Designing a minibinder against a GIY-YIG domain-containing protein from Thermotogae

Target sequence: MAGLLSYNIYIMDYNKGDYIVLLFLREAAEVSSSKKKWHLESGYYLYVGSAMNSLTERVKRHLLEEKKKHWHIDFLREKAEVLAVLLLPAKTSNEEELSNLISNYCIAVPGFGASDCKTDSNLYRVGFGCIEKVFSSIVGKWRD

Starting binder sequence: MRRVRFRLASPEEVAELAARGLSATSAEASGVRFTLLSSPDDGLSYLVVEDDDPDDPSPPSEDDIILILKDDEGEFVPFRLRRRR

A model of the two together, with the target as the first chain:
């Protein structure tokens, strides 16, 4: 077993990369920003994001329950519990490739997020029985 | 009402939970196995990660993949998956 890392101590100052946030929405909810509105069913969701400055701080921000809302995920975070995060440090963003891989297992929530990629969304609804498959697929591709 | 929890578990804990008759599905790639365990009786679910090189003493690297899981106490616990290349 690798040494146990606390999120405050061992989330290093990674500067760039992509990340995936697994969220659970207990009850169907309406998530709104100033310009858009989504009606989300209860269940599990994966949010795909990237940071080209302070990846670690971006992820830490998504783990916090109380914060100023800026991104669409911040509004979802008010109603959903974060269960896991996968950090994929890299020199450039692979957000489009990552989203394409995830879409093999999940259904996109149209128009969620502010991605510049030519993907349909940054947020995907994932079936409970697919969670391990998605994580394994991503880790298998990025670890090698 | 059913509650869902995800947490890191050791291989021994995975075997113990599976022996209790929990529903389990697994997926493996690049020496890492993810197992999703769920109990319909108490509404608990676990995401378990096993790495085939768990005792790697190398210091953290900017290339490492980091998996952060919420444990039963509500704390986020990071788990390092060292890049193989």
């Amino acid at each position: 077993m690798a040494g146990l890392l606390s999120y405050n101590i061992y989330i290093m100052d990674y500067n760039k990369g992509d990340y995936i946030v697994l969220l659970f929405l207990r009850e169907a909810a309406e998530v709104s920003s100033s310009k858009k509105k989504w009606h989300l069913e209860s269940g599990y969701y994966l949010y795909v994001g990237s940071a080209m400055n302070s990846l670690t701080e971006r992820v830490k921000r998504h783990l916090l329950e109380e914060k100023k809302k800026h991104w669409h995920i911040d509004f979802l975070r008010e109603k959903a519990e974060v269960l896991a995060v996968l950090l994929l440090p890299a020199k450039t963003s692979n957000e489009e490739e990552l989203s394409n891989l995830i879409s093999n297992y999940c259904i996109a929530v149209p128009g969620f997020g502010a991605s510049d990629c030519k993907t349909d969304s940054n947020l995907y609804r994932v079936g409970f029985g697919c969670i391990e498959k998605v994580f394994s697929s991503i880790v298998g591709k990025w670890r090698d | 009402m059913r509650r869902v929890r995800f947490r890191l578990a050791s291989p021994e804990e995975v075997a113990e939970l599976a022996a209790r008759g929990l529903s389990a599905t697994s997926a493996e790639a690049s020496g890492v196995r993810f197992t999703l365990l769920s109990s319909p009786d108490d509404g608990l679910s676990y995401l378990v990660v096993e790495d085939d090189d768990p005792d790697d003493p190398s210091p953290p690297s900017e290339d490492d993949i980091i998996l952060i899981l919420k444990d039963d106490e509500g704390e986020f616990v990071p788990f390092r998956l060292r890049r193989r290349r």

All structures and binding effects described here are computed predictions, not measurements.

Problem 1. The parent sequence, meaning the best design so far, is initially the starting binder. What follows from leucine in place of its Val4 (strand 1) and glutamate in place of Ser23 (strand 2)? Solution. Predicted binding is about the same, so the parent stays. Val4 rests on target Phe24 and Tyr44, while the longer leucine leaves Phe24 and reaches Leu83, Phe128 and Ile131, an apparently even trade. Neither residue at position 23 has a lasting target contact.

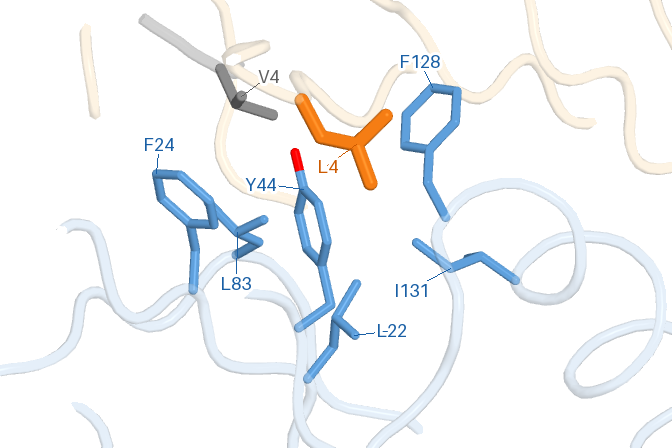
Leucine in place of Val4 near target Phe24, Tyr44 and Phe128, with the old side chain gray, the new one orange and target residues blue. Throughout, dashed lines are the polar contacts of just the one model drawn; only those that persist from model to model count as bonds in the text.

Problem 2. How does a candidate fare with alanine in place of Arg5, in strand 1? Solution. It is about as likely to bind, by the model, and is set aside. Neither side chain holds onto the target, so the long, positively charged arginine seems dispensable.

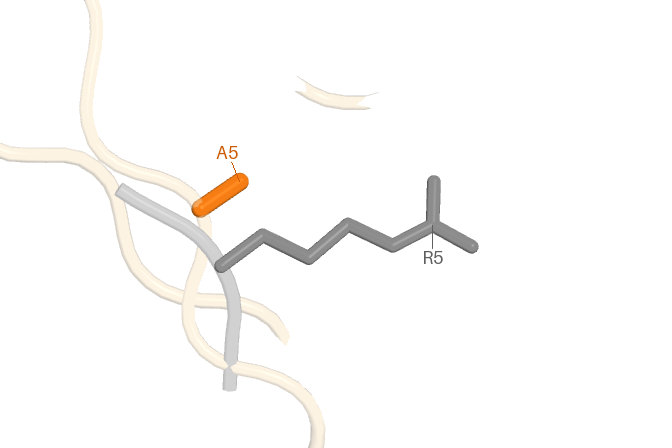
Alanine in place of Arg5, with no target residue near enough to draw.

Problem 3. What does glutamate in place of Ser23 do alone? Solution. Predicted binding hardly moves, and the parent remains. Position 23 still has no stable partner. Elsewhere, binder Lys70 loses its backbone hydrogen bond to target Leu83 while Ile65 gains contact with target Val139, to no net effect.

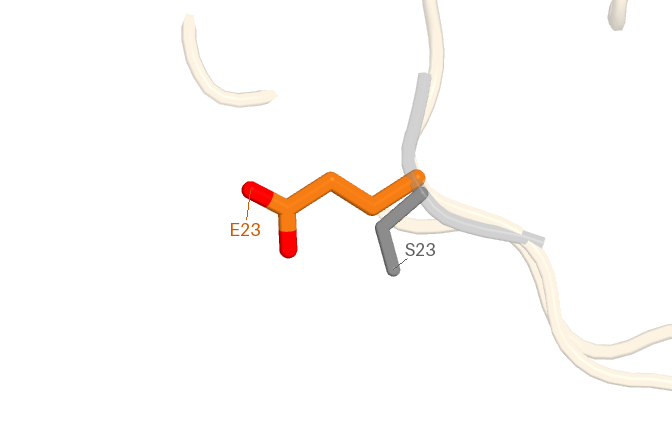
Glutamate in place of Ser23, with no target residue within drawing range.

Problem 4. What comes of valine in place of Ile66 (strand 5) with tyrosine in place of Phe79 (strand 6)? Solution. The candidate is predicted to bind about equally well and is not kept. Valine preserves the contacts with target Tyr14 and Leu87, including the backbone hydrogen bond to Leu87, and adds Ile9. Both side chains are branched and suit a strand, which may explain the tolerance. Position 79 stays out of steady contact.

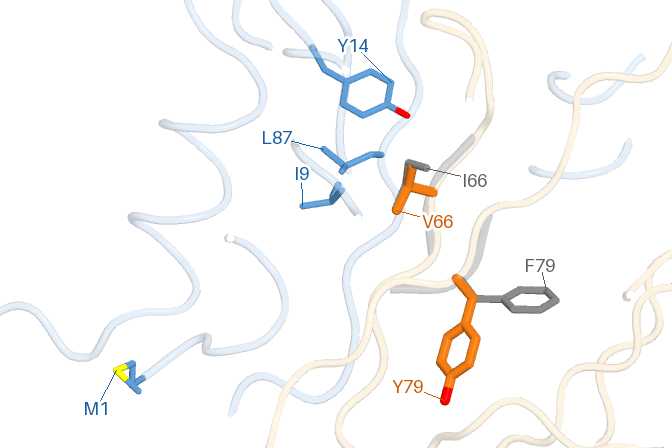
Valine in place of Ile66 and tyrosine in place of Phe79, with target Ile9, Tyr14 and Leu87.

Problem 5. Suppose the binder has threonine in place of Val4 and serine in place of Pro78, in strand 6. What results? Solution. The model finds binding about as likely, leaving the parent in place. Threonine gives up target Phe24 and Tyr44 and only grazes Glu81. Serine gives up target Leu5, Ser6 and Tyr7 and just brushes Asn8. The contacts do not explain why these polar replacements cost so little.

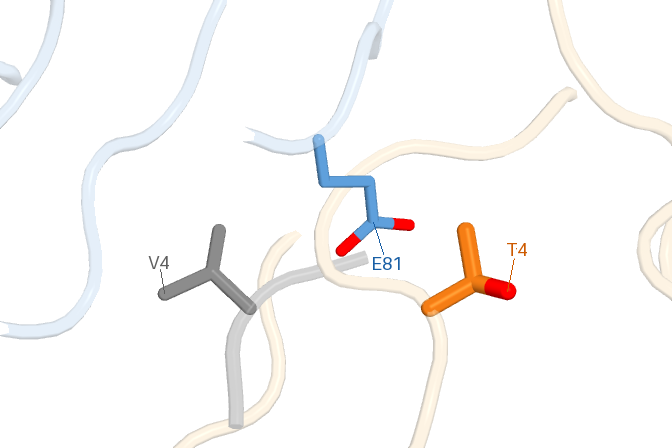
Threonine in place of Val4 near target Glu81, with the old binder overlaid on the new pose.

Problem 6. What is the effect of valine in place of Ile68, in strand 5? Solution. Predicted binding is essentially unchanged, and isoleucine stays. The shorter side chain exchanges packing against target Val85 and Leu87 for Leu5, but the backbone hydrogen bond to Val85 survives. Pairing between strands may matter more here than side-chain length.

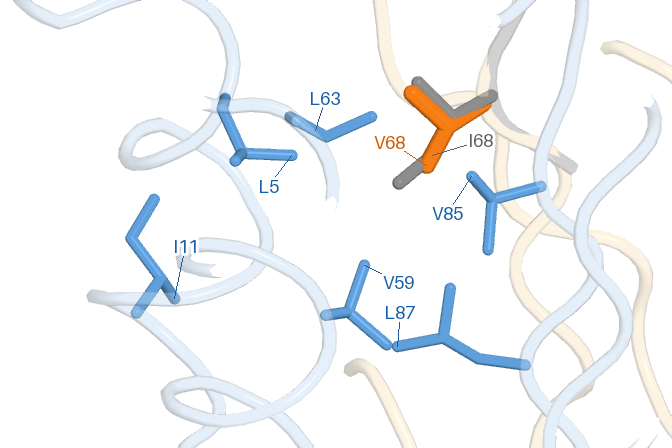
Valine in place of Ile68 near target Leu5, Val85 and Leu87.

Problem 7. How does tyrosine in place of Leu81, in strand 6, compare? Solution. It is predicted to bind much like the parent, which is retained. Leucine lies against target Val139, whereas the bulkier tyrosine merely skims Arg143. New contacts elsewhere, including a hydrogen bond from binder Arg83 to the backbone of target Pro89, may offset the loss.

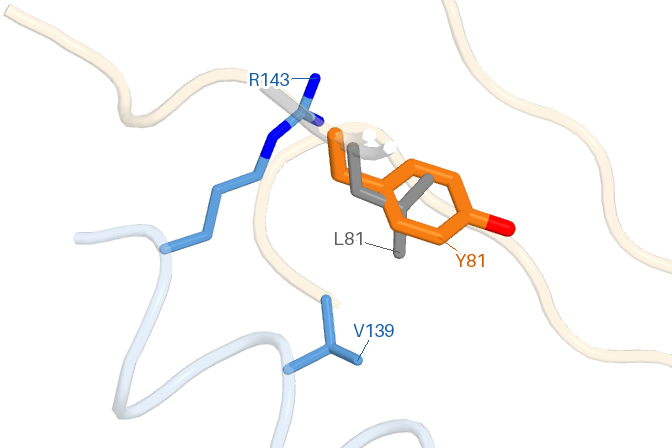
Tyrosine in place of Leu81 near target Val139 and Arg143.

Problem 8. What happens with leucine in place of Glu28, in strand 2? Solution. The candidate is neither more nor less likely to bind, by the model, and is dropped. The backbone hydrogen bond to target Ser136 fades to a light touch, and binder Ala27 loses target Lys133. These contacts seem to contribute little.

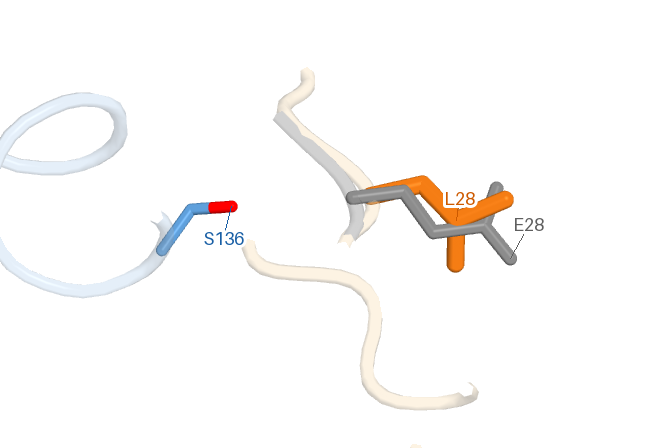
Leucine in place of Glu28 beside target Ser136.

Problem 9. What follows from threonine in place of Ser45, in strand 4? Solution. Predicted binding stays level, so serine remains. Both small hydroxyl-bearing residues sit against target Phe128, and the extra methyl group finds no new partner.

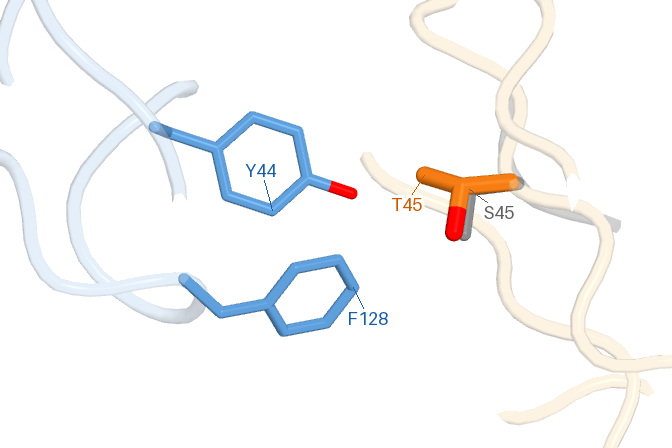
Threonine in place of Ser45 near target Tyr44 and Phe128.

Problem 10. How does a candidate fare with arginine in place of Ser38 (strand 3) and serine in place of Pro54 (a loop)? Solution. It is predicted to bind better and becomes the parent sequence. Like the serine before it, Arg38 lies on target Phe128, but its long, positive side chain could suit an aromatic ring better. Position 54 has no steady contact either way, yet neighboring Asp53 gains a salt bridge with target Arg143, perhaps because removing proline frees the loop. Neither replacement is tested alone, so the credit cannot be assigned.

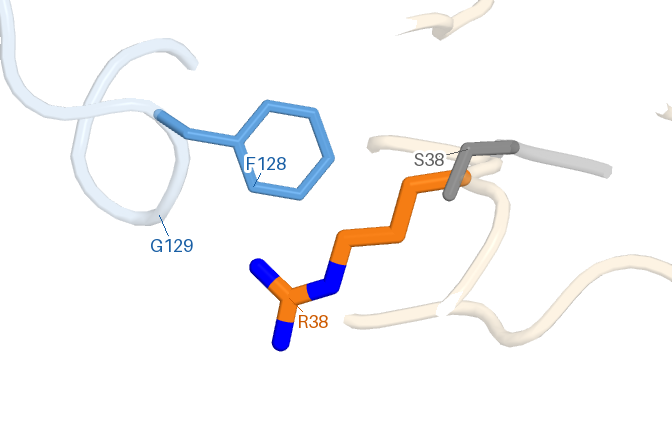
Arginine in place of Ser38 beside target Phe128 and Gly129.

Problem 11. What comes of arginine in place of Lys70 (strand 5) with tyrosine in place of Gly74 (strand 6)? Solution. This candidate is far less likely to bind, by the model, and is discarded. No reliable bound arrangement emerges, so its contacts are unknown. In the parent, Lys70 forms a salt bridge with target Glu81 and a backbone hydrogen bond with Leu83, while Gly74 lightly touches target Leu4. Arginine keeps the charge but changes the shape, and tyrosine adds a large ring where there was no side chain. Either could disturb the fit.

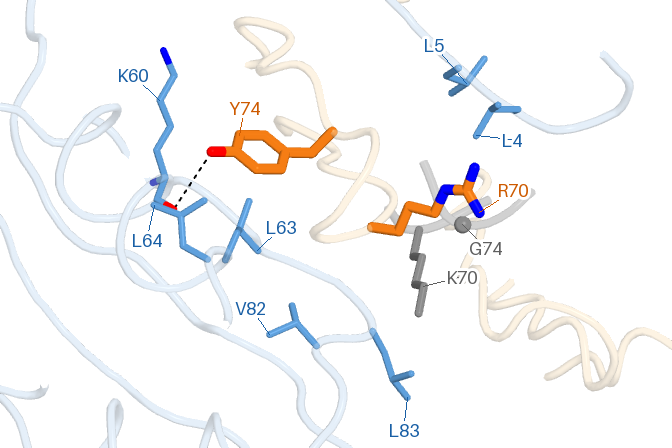
Arginine in place of Lys70 and tyrosine in place of Gly74, near target Leu4, Leu63, Val82 and Leu83.

Problem 12. What does serine in place of Ala29, in strand 2, do? Solution. Predicted binding is comparable, and the parent stands. In this parent, alanine only brushes target Ser136 and Gly140. Serine makes a backbone hydrogen bond to Ser136, which appears to add little.

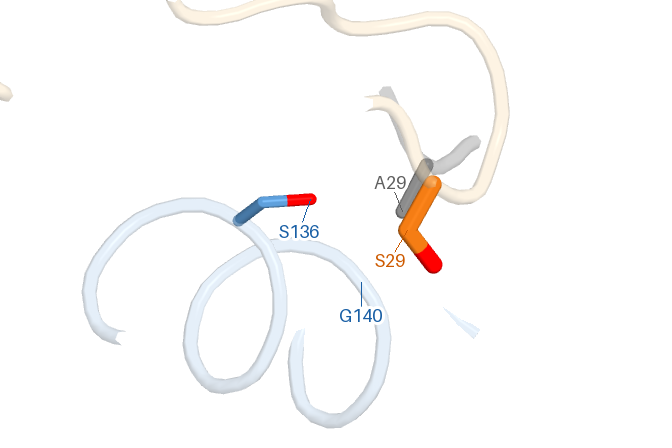
Serine in place of Ala29 near target Ser136 and Gly140.

Problem 13. What results from alanine in place of Ser30 (a loop) with phenylalanine in place of Leu36 (strand 3)? Solution. The candidate is about as likely to bind, by the model, and is not adopted. Lacking a hydroxyl, alanine loses the hydrogen bonds to target Gly140 and Asp144, though it still holds Arg143. Phenylalanine keeps target Glu132 and extends to Tyr44 and Ile131. The effects may cancel, or both may be small.

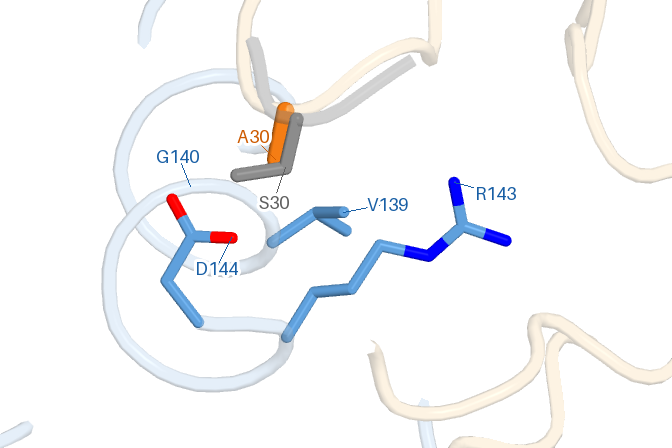
Alanine in place of Ser30 near target Gly140, Arg143 and Asp144.

Problem 14. What is the effect of tyrosine in place of Glu73, in a loop? Solution. The model sees no real change in binding, so glutamate stays. Neither the acid nor the aromatic ring settles against the target.

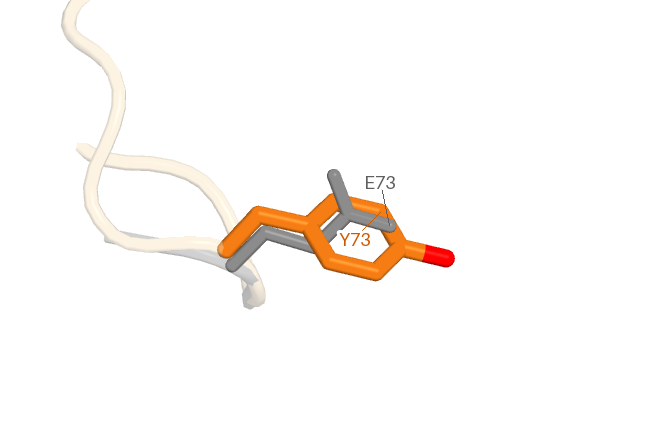
Tyrosine in place of Glu73, with no target residue close enough to show.

Problem 15. How does leucine in place of Val4 fare alone on the current parent? Solution. The candidate is predicted to bind better and becomes the parent sequence. Val4 has no lasting contact in this background, whereas leucine packs against target Tyr44 and Phe128 and makes a backbone hydrogen bond to Tyr44. Binder Met1 also settles onto target Phe24, Ser42 and Gly43, although some packing elsewhere is lost. The longer side chain plausibly anchors a loose N-terminus. In candidate 1, where Glu23 accompanied it, leucine displaced a valine already in contact, which may be why no gain appears there.

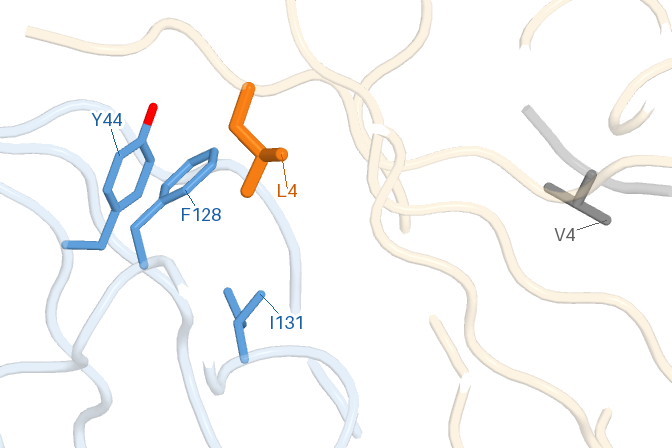
Leucine in place of Val4 near target Tyr44, Phe128 and Ile131, with the old binder overlaid on the new pose.

Problem 16. What follows from serine in place of Ala27 (strand 2) with phenylalanine in place of Leu67 (strand 5)? Solution. The candidate is predicted to bind worse, and the parent is kept. Serine retains target Glu132 but loses Lys133. Phenylalanine retains target Leu86 and adds Phe135, while binder Met1 loses Phe24, Ser42 and Gly43. The larger ring might shift the binder and loosen its N-terminus, but either replacement could be responsible.

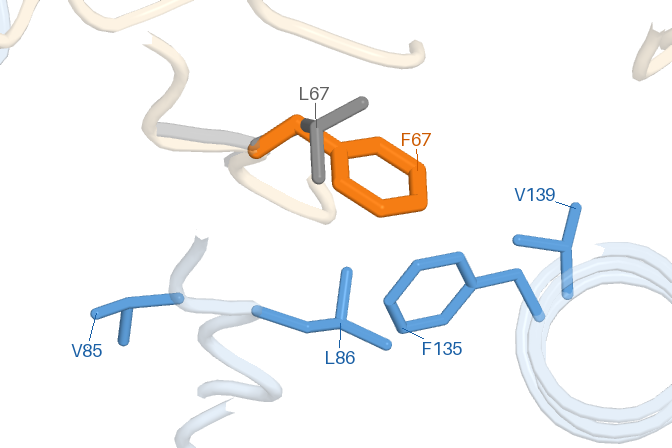
Phenylalanine in place of Leu67 near target Leu86, Phe135 and Val139.

The best design overall is candidate 15, which carries Leu4, Arg38 and Ser54 and is predicted to bind better than the starting binder.

Final sequence: MRRLRFRLASPEEVAELAARGLSATSAEASGVRFTLLRSPDDGLSYLVVEDDDSDDPSPPSEDDIILILKDDEGEFVPFRLRRRR

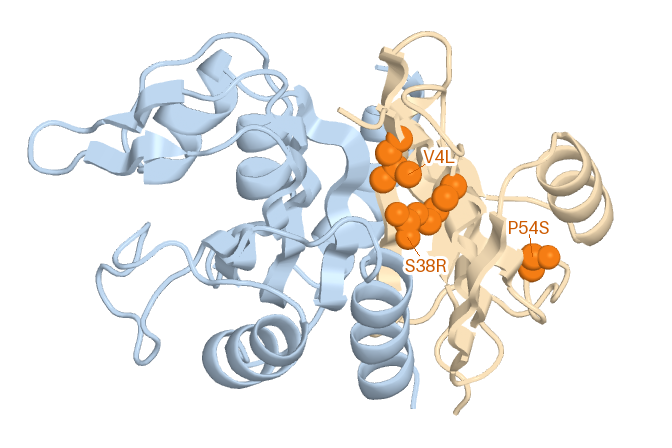
The final complex, with the target pale blue, the binder pale orange and side chains that differ from the start as orange spheres.

For this target, the predictions favor a binder that pairs backbones with one strand and covers a nearby helix. Binder Ile66, Ile68 and Lys70 hydrogen-bond to target Leu87, Val85 and Leu83, with branched hydrophobic residues suiting positions 66 and 68. Binder Val32, Phe34, Leu36 and Leu47 supply nonpolar cover for the helix face from target Ile131 to Val139. Acidic Asp51 and Asp53 on the binder meet target Arg143.

Around target Tyr44 and Phe128, the predictions favor leucine at binder position 4, in a background with Arg38 and Ser54. They argue against combining Arg70 with Tyr74, or Ser27 with Phe67, and offer no gain from the replacements tried at positions 5, 23, 73 and 79, which lack steady target contact.